# Shaping a nanobody against a Bifidobacterium gallicum ATPase

The starting design was a 117-residue nanobody set against a mostly helical surface of an ATPase from Bifidobacterium gallicum. Every structure and binding outcome here was computed, and none was measured.

The target, possibly one domain of the protein: MRYEVYFIFDRGQQLEGIVFIELLRRGYQVHVGRMGSTEIDFVAERGQQRWYIQVTWSMANEVTRERELAPLRQITDAFPRLVLTMDRTDVGTGVTADGIQIMHAVDWLLGEGTLPGQY

The starting nanobody: QVQLQESGGGLVQAGGSLRLSCKASGITISSFVATWYRQAPGKERELVALILIEDYTATVDSVKGRFTISRDNVQNTVYLEMNNLKPEDTAVYYCNAIDNRTKRYYWGQGTQVTVSS

Folding the sequences together gives this model.
Amino acid sequence: MRYEVYFIFDRGQQLEGIVFIELLRRGYQVHVGRMGSTEIDFVAERGQQRWYIQVTWSMANEVTRERELAPLRQITDAFPRLVLTMDRTDVGTGVTADGIQIMHAVDWLLGEGTLPGQY
Amino acid sequence: QVQLQESGGGLVQAGGSLRLSCKASGITISSFVATWYRQAPGKERELVALILIEDYTATVDSVKGRFTISRDNVQNTVYLEMNNLKPEDTAVYYCNAIDNRTKRYYWGQGTQVTVSS
Repeated sequence: MRYEVYFIFDRGQQLEGIVFIELLRRGYQVHVGRMGSTEIDFVAERGQQRWYIQVTWSMANEVTRERELAPLRQITDAFPRLVLTMDRTDVGTGVTADGIQIMHAVDWLLGEGTLPGQY
Repeated sequence: QVQLQESGGGLVQAGGSLRLSCKASGITISSFVATWYRQAPGKERELVALILIEDYTATVDSVKGRFTISRDNVQNTVYLEMNNLKPEDTAVYYCNAIDNRTKRYYWGQGTQVTVSS
């Protein structure tokens, strides 16, 4: 059923909603990022700090992994790039070879981590 | 119209237990992500527990093993079971629900929990 497929697709959107509320609560200004024809889930700003954030349920699938990472790889400034994921196997060493940080979303939400580069 | 109504707060001695309820109306809570936040006097509101639509749950470390979030879809209610309460748990507790489809979110009005030593 089309409706059931829509619910499965929405798991990442559930997590995006919680992350959005928590970013606001932590005092960030939050925007949807658009870099040319690509979108980044959140651009979070506080003071002179900026973070580029993708939120996903899982990116164990190669197609999904490229879809989540590609927009972050197009960032040309030096501000930190972060993926929040529900799949702990996605976290690996916590950073990709090209410097994208990866954290478990629940660990971040519940205060287990802070945004990269934050004092 | 959508409303979240918290209840079950009150005054309890340290070591005691309370069960908070967040009764939803105007929405079907099983389609929502729900959270509990708390705000102690002079502090910012902080996340305490969450429950996703597929019943994945998590709690902050300071309440791990003492608090349990759950949902009863028949009663259209989210619960926070609080055991072994400590004075530092004293706060106004708020439930929040976010509608996965519309991205709208709702807050309850809060319920006071006071834990005396």

Numbering runs sequentially along each chain, not by an antibody scheme. The binder's CDR1 met target Gln14 and Ile18, while CDR2 reached target Arg11, Gln14, Trp57 and Met86. CDR3 lay over target Gln14, Gly17, Phe20 and Ile21. The framework also took part, with hydrogen bonds to target Glu22 and Arg25 and packing against target Ile21, Leu109 and Leu110. This design served as the first running best.

## 1. Leucine 50 to glutamate

Binder Leu50, in CDR2, only grazed target Leu109. With glutamate there, binding was predicted to be far looser than in the running best, and the mutation was dropped. No reliable pose emerged. The likely reason was that a carboxylate in these nonpolar surroundings would lose water without gaining a charged partner.

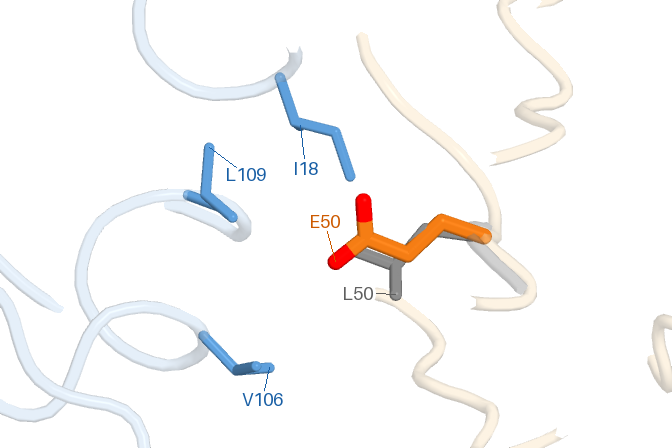
Leucine 50 to glutamate, overlaid on the earlier pose, with the old side chain gray, the new one orange, and target Ile18, Val106 and Leu109 blue. Only one of the repeated predictions is pictured each time, with dashes for its possible hydrogen bonds; the discussion ignores those that don't recur across predictions.

## 2. Tyrosine 56 to isoleucine

Binder Tyr56, also in CDR2, rested against target Met86. Isoleucine left the predicted hold on the target looser, so tyrosine stayed. The binder could no longer be placed with confidence. Aromatic rings pair well with methionine, and a shorter, branched side chain probably could not supply the same broad face.

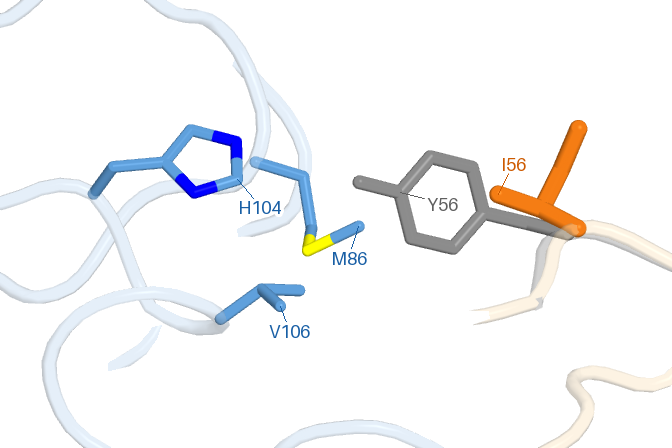
Tyrosine 56 to isoleucine, overlaid on the earlier pose near target Met86, His104 and Val106.

## 3. Isoleucine 53 to leucine

Binder Ile53, in CDR2, packed against target Gln14 and formed a backbone hydrogen bond with it. The mutation to leucine was computed to be roughly neutral for binding, and the running best stood. Leucine kept both interactions, suggesting that a nonpolar side chain of equal size could serve despite its different branching.

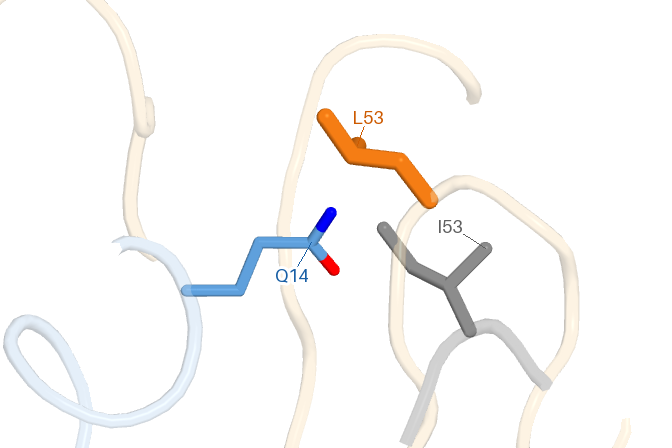
Isoleucine 53 to leucine beside target Gln14.

## 4. Isoleucine 98 to valine

Binder Ile98, in CDR3, lay against target Gly17. The valine design's predicted binding was stronger than that of the running best, which it replaced. Val98 retained target Gly17 and added Ile21. Glycine leaves a shallow hollow on a helix, and a side chain shorter by one carbon may have settled into it more comfortably.

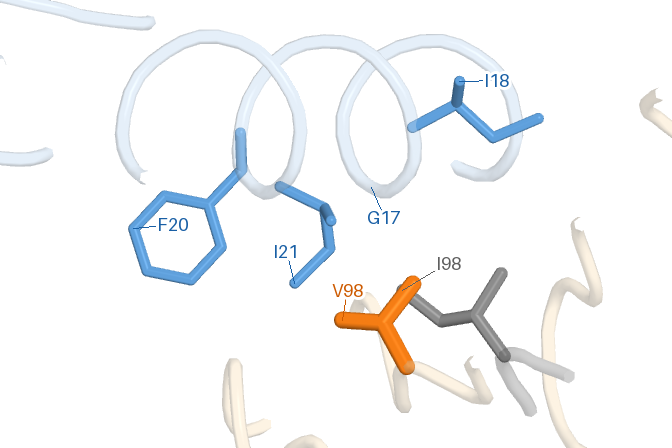
Isoleucine 98 to valine among target Gly17, Ile18, Phe20 and Ile21.

## 5. Leucine 52 to tryptophan

In the running best, binder Leu52 of CDR2 sat among target Gln14, Ile18 and Trp57. The tryptophan design was expected to bind far more loosely and was set aside. Its placement was uncertain, but the bulky double ring had probably outgrown a space already bounded by target side chains.

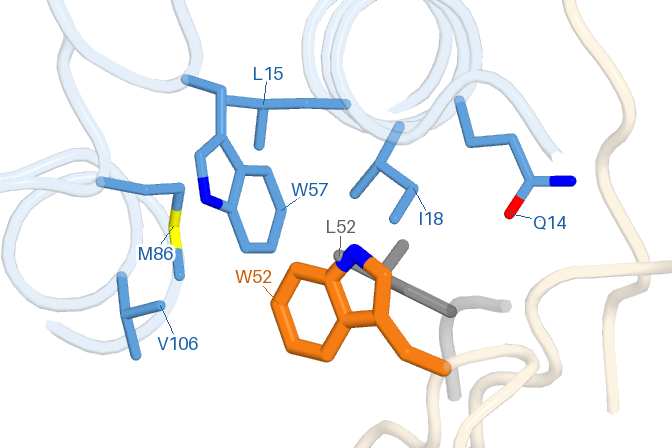
Leucine 52 to tryptophan, with target Gln14, Leu15, Ile18, Trp57, Met86 and Val106.

## 6. Tyrosine 105 to phenylalanine

Binder Tyr105, in CDR3, covered target Phe20, Ile21 and Leu24. Changing it to phenylalanine loosened the modelled hold, and tyrosine was retained. The new ring touched the same residues. Elsewhere, binder Glu54 gained packing with target Arg11, while binder Asn96 lost target Ile21. The hydroxyl seemed to matter, though the contacts did not clearly show why.

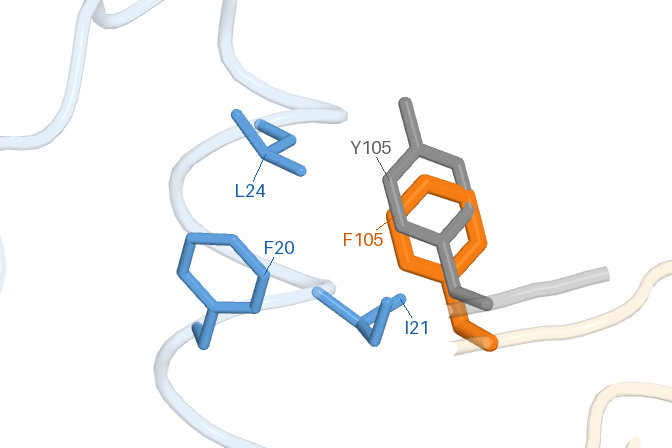
Tyrosine 105 to phenylalanine against target Phe20, Ile21 and Leu24.

## 7. Isoleucine 53 to histidine and lysine 103 to isoleucine

Binder Ile53 touched target Arg11 and Gln14, while binder Lys103 of CDR3 lay along target Phe20, Val32 and Phe42. Histidine and isoleucine at these respective positions were together predicted to be strongly destabilizing for binding, and neither was kept. No dependable pose was found. Histidine may have been too polar, or isoleucine too short to replace lysine's long stem, but their effects could not be separated.

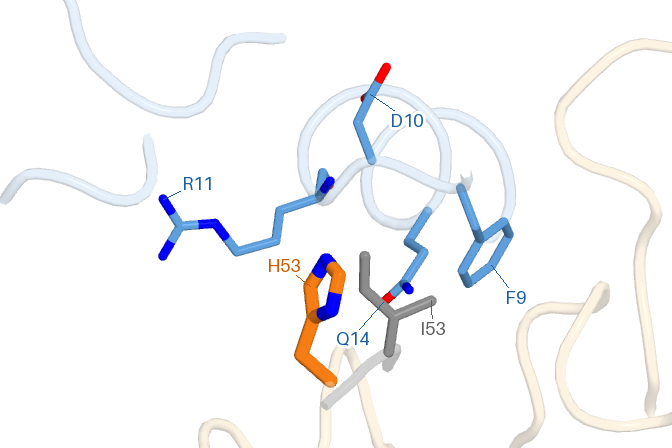
Isoleucine 53 to histidine near target Phe9, Asp10, Arg11 and Gln14.

## 8. Valine 33 to serine and alanine 58 to methionine

Binder Val33, in CDR1, contacted target Gln14 and Ile18, and binder Ala58, in CDR2, just brushed target Val106. With serine and methionine in their places, computed binding was stronger, and both joined Val98 in the running best.

Ser33 kept only target Ile18, Met58 packed against target Val106, and binder Leu47 lost target Leu110. Methionine plausibly filled nonpolar space beyond alanine's reach, although neither mutation was tested alone and either could have contributed.

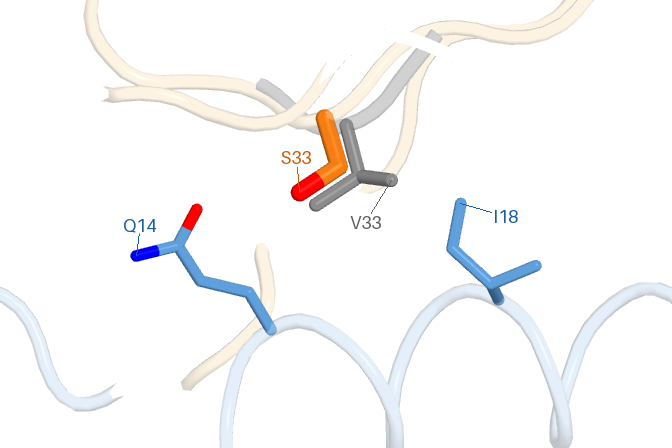
Valine 33 to serine beside target Gln14 and Ile18.

## 9. Isoleucine 53 to threonine

Binder Ile53 now packed against target Phe9 and Gln14, keeping its backbone hydrogen bond to the latter. Threonine was predicted to make binding far looser and was not adopted.

The pose shifted, leaving Thr53 without a consistent partner. Binder Ser33 gained target Gln14 and binder Leu52 gained target Leu15 and Met86, while binder Lys103 lost target Gly17. A polar hydroxyl probably unsettled the seating of CDR2 in a way the new contacts could not offset.

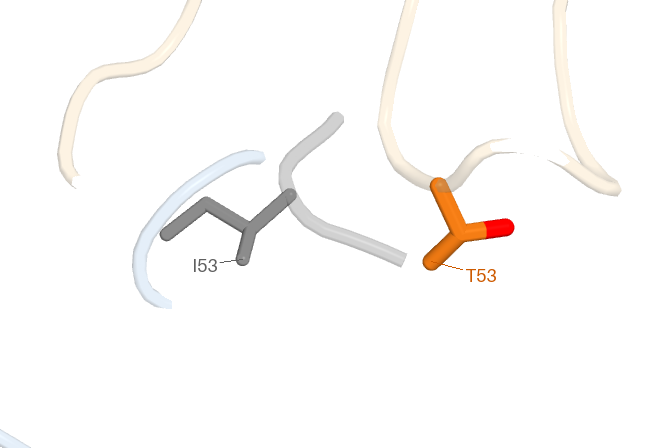
Isoleucine 53 to threonine, with the old binder overlaid on the new pose and no target residue near enough to draw.

## 10. Threonine 35 to serine and glutamate 54 to arginine

Binder Thr35, in CDR1, leaned on target Ile18, and binder Glu54, in CDR2, hydrogen-bonded to target Gln14. The two mutations left the predicted hold much looser, so the running best stood. Ser35 scarcely reached target Ile18, while Arg54 formed a salt bridge with target Asp10 in place of the earlier hydrogen bond. The missing methyl group, the lost bond or repulsion from target Arg11 might each have outweighed that bridge.

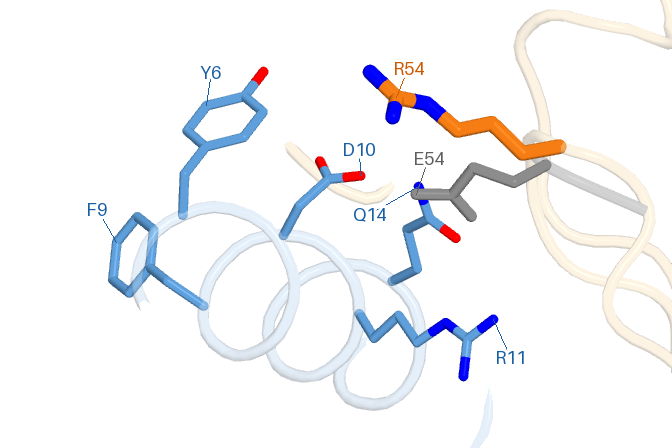
Glutamate 54 to arginine, with target Tyr6, Phe9, Asp10, Arg11 and Gln14.

## 11. Isoleucine 53 to valine

Binder Ile53, still against target Phe9 and Gln14, was shortened to valine. The computed verdict was about neutral for binding, and isoleucine remained. Val53 only skimmed target Asp10, Arg11 and Gln14, so the earlier contacts appeared dispensable. Because valine and threonine have nearly the same shape, their different outcomes pointed to polarity as threonine's problem.

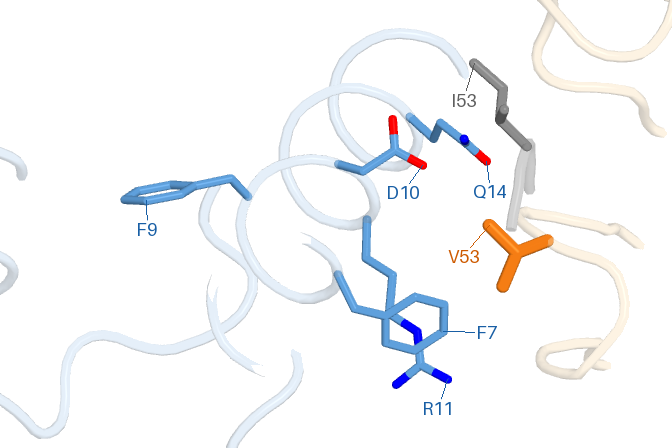
Isoleucine 53 to valine near target Phe7, Phe9, Asp10, Arg11 and Gln14.

## 12. Tyrosine 105 to aspartate

Binder Tyr105 still spanned target Phe20, Ile21 and Leu24. The aspartate design's modelled binding was far weaker than that of the running best, and it was discarded. No trustworthy pose remained. Aspartate removed the ring and brought a charge to a hydrophobic patch, which probably explained why it cost more than phenylalanine had.

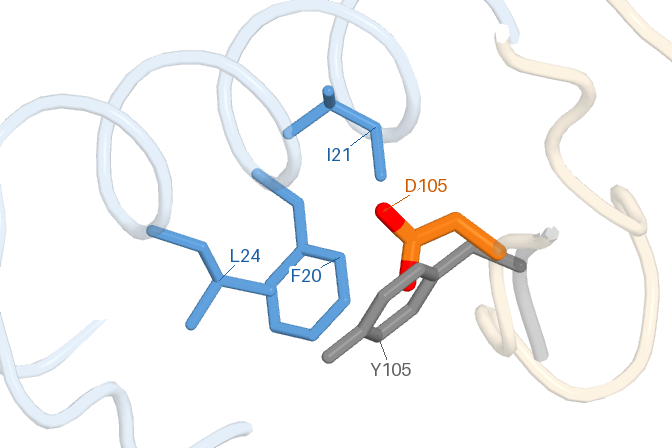
Tyrosine 105 to aspartate, overlaid on the earlier pose by target Phe20, Ile21 and Leu24.

## 13. Leucine 52 to phenylalanine and lysine 103 to serine

Binder Leu52 touched target Gln14 and Trp57. Binder Lys103 formed a salt bridge with target Glu16 and also ran along target Gly17, Phe20 and Phe42. The design mutated at both positions was expected to bind more loosely and was not carried forward.

Phe52 added target Arg11 and Leu15, but Ser103 had no stable contact. Binder Ser33 traded target Ile18 for a hydrogen bond to Gln14, binder Met58 took over from Tyr56 against target Met86, and binder Asn100 lost target Gln14. Losing lysine's charge and reach may have hurt, as may crowding by the new ring.

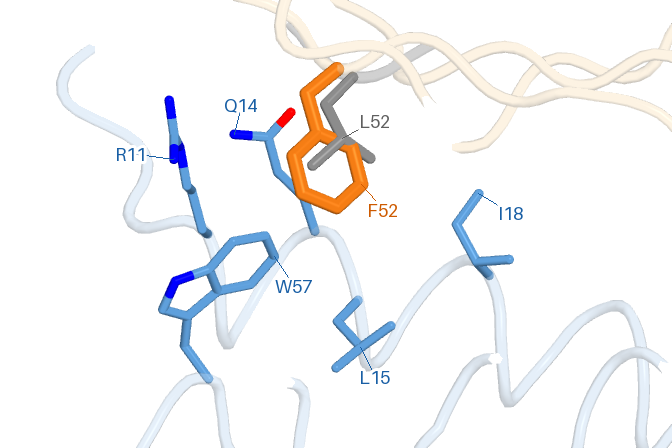
Leucine 52 to phenylalanine among target Arg11, Gln14, Leu15, Ile18 and Trp57.

## 14. Leucine 52 to asparagine and isoleucine 53 to tyrosine

Binder Leu52 and Ile53 shared target Gln14 and reached target Trp57 and Phe9, respectively. Mutating both left the predicted hold far looser, and the running best was unchanged. The complex had no convincing arrangement. Replacing adjacent aliphatic residues with a polar amide and a large ring likely disrupted CDR2 packing, though the share of each was unknown.

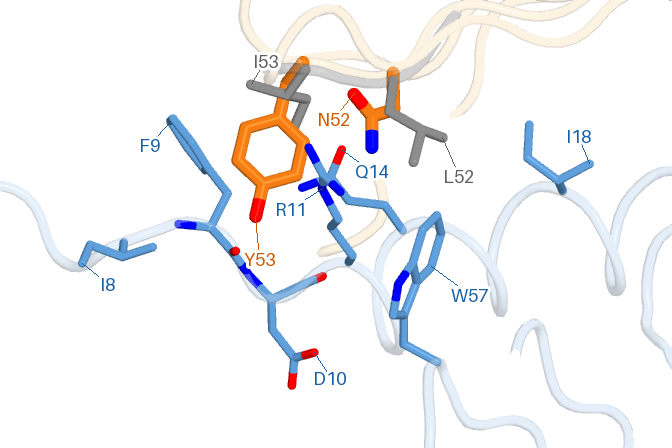
Leucine 52 to asparagine and isoleucine 53 to tyrosine, overlaid on the earlier pose near target Phe9, Arg11, Gln14, Ile18 and Trp57.

## 15. Serine 33 to asparagine and isoleucine 53 to valine

Binder Ser33 rested on target Ile18, and binder Ile53 on target Phe9 and Gln14. This pair of mutations was computed to destabilize binding and was dropped.

Asn33 kept target Ile18 and hydrogen-bonded to the backbone of target Gln14, while Val53 made no lasting contact. Binder Asn100 gained a hydrogen bond to the backbone of target Gln13, but binder Leu52 lost target Trp57. Since valine alone had been about neutral, the cost probably came from asparagine or from the combination.

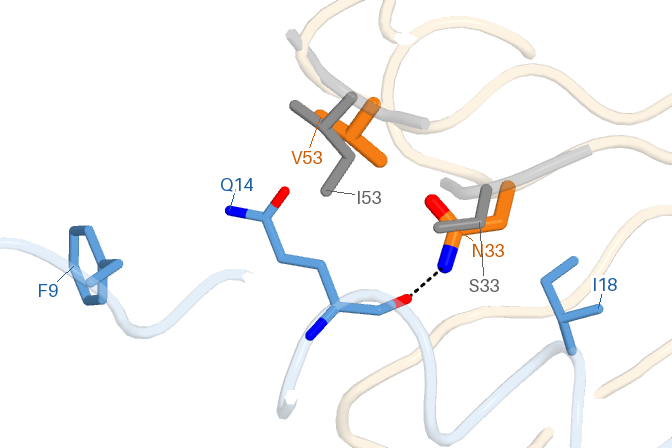
Serine 33 to asparagine and isoleucine 53 to valine, with target Phe9, Gln14 and Ile18.

## 16. Leucine 52 to isoleucine

Binder Leu52 lay against target Gln14 and Trp57. With isoleucine there, predicted binding was stronger than that of the running best, and the mutation was kept.

Ile52 held both partners and added target Arg11, Leu15 and Ile18. Binder Ser30 gained a backbone hydrogen bond to target Gln14, and binder Ser33 moved from target Ile18 to Gln14 and Gly17. Binder Ile53 and Asn100 stopped packing against target Gln14. Branching nearer the backbone apparently fitted the target helix better without adding bulk.

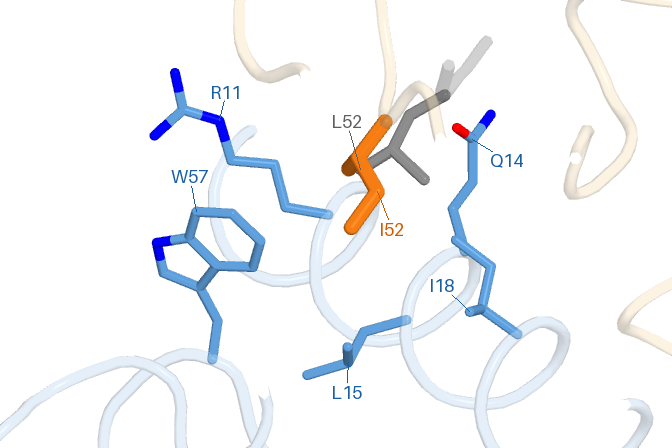
Leucine 52 to isoleucine among target Arg11, Gln14, Leu15, Ile18 and Trp57.

## The final design and what the target favored

Design 16 was the overall best: QVQLQESGGGLVQAGGSLRLSCKASGITISSFSATWYRQAPGKERELVALIIIEDYTMTVDSVKGRFTISRDNVQNTVYLEMNNLKPEDTAVYYCNAVDNRTKRYYWGQGTQVTVSS

It combined valine 33 to serine, leucine 52 to isoleucine, alanine 58 to methionine and isoleucine 98 to valine. Its predicted binding was far stronger than that of the starting design, and its interface was modelled with confidence.

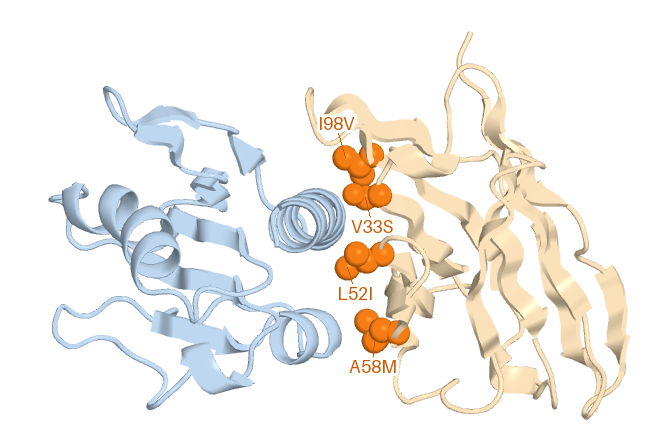
The final complex, with the target pale blue, the binder pale orange and the side chains that differ from the start as orange spheres.

The predictions favored closely fitting nonpolar side chains along the target helix from Gln14 to Leu24. On the binder, that meant isoleucine at 52, compact valine at 98 over target Gly17, and tyrosine at 105 across target Phe20, Ile21 and Leu24. Binder position 53 accepted isoleucine, leucine or valine. Serine at 33 and methionine at 58 were favored as a pair, with the methionine ultimately reaching target Val106, Leu109 and Leu110. Binder Leu50 and Tyr56 were each preferred to the one replacement tried.

Polar contacts bordered this core, including salt bridges from binder Glu44, Asp55 and Lys103 to target Arg25, Arg11 and Glu16, respectively, although none was tested in isolation. The predictions disfavored negative charge at binder positions 50 and 105, tryptophan's bulk at 52 and a polar side chain at 53. A new salt bridge or hydrogen bond did not guarantee a gain, and on this surface the predictions more often rewarded modest changes in nonpolar shape.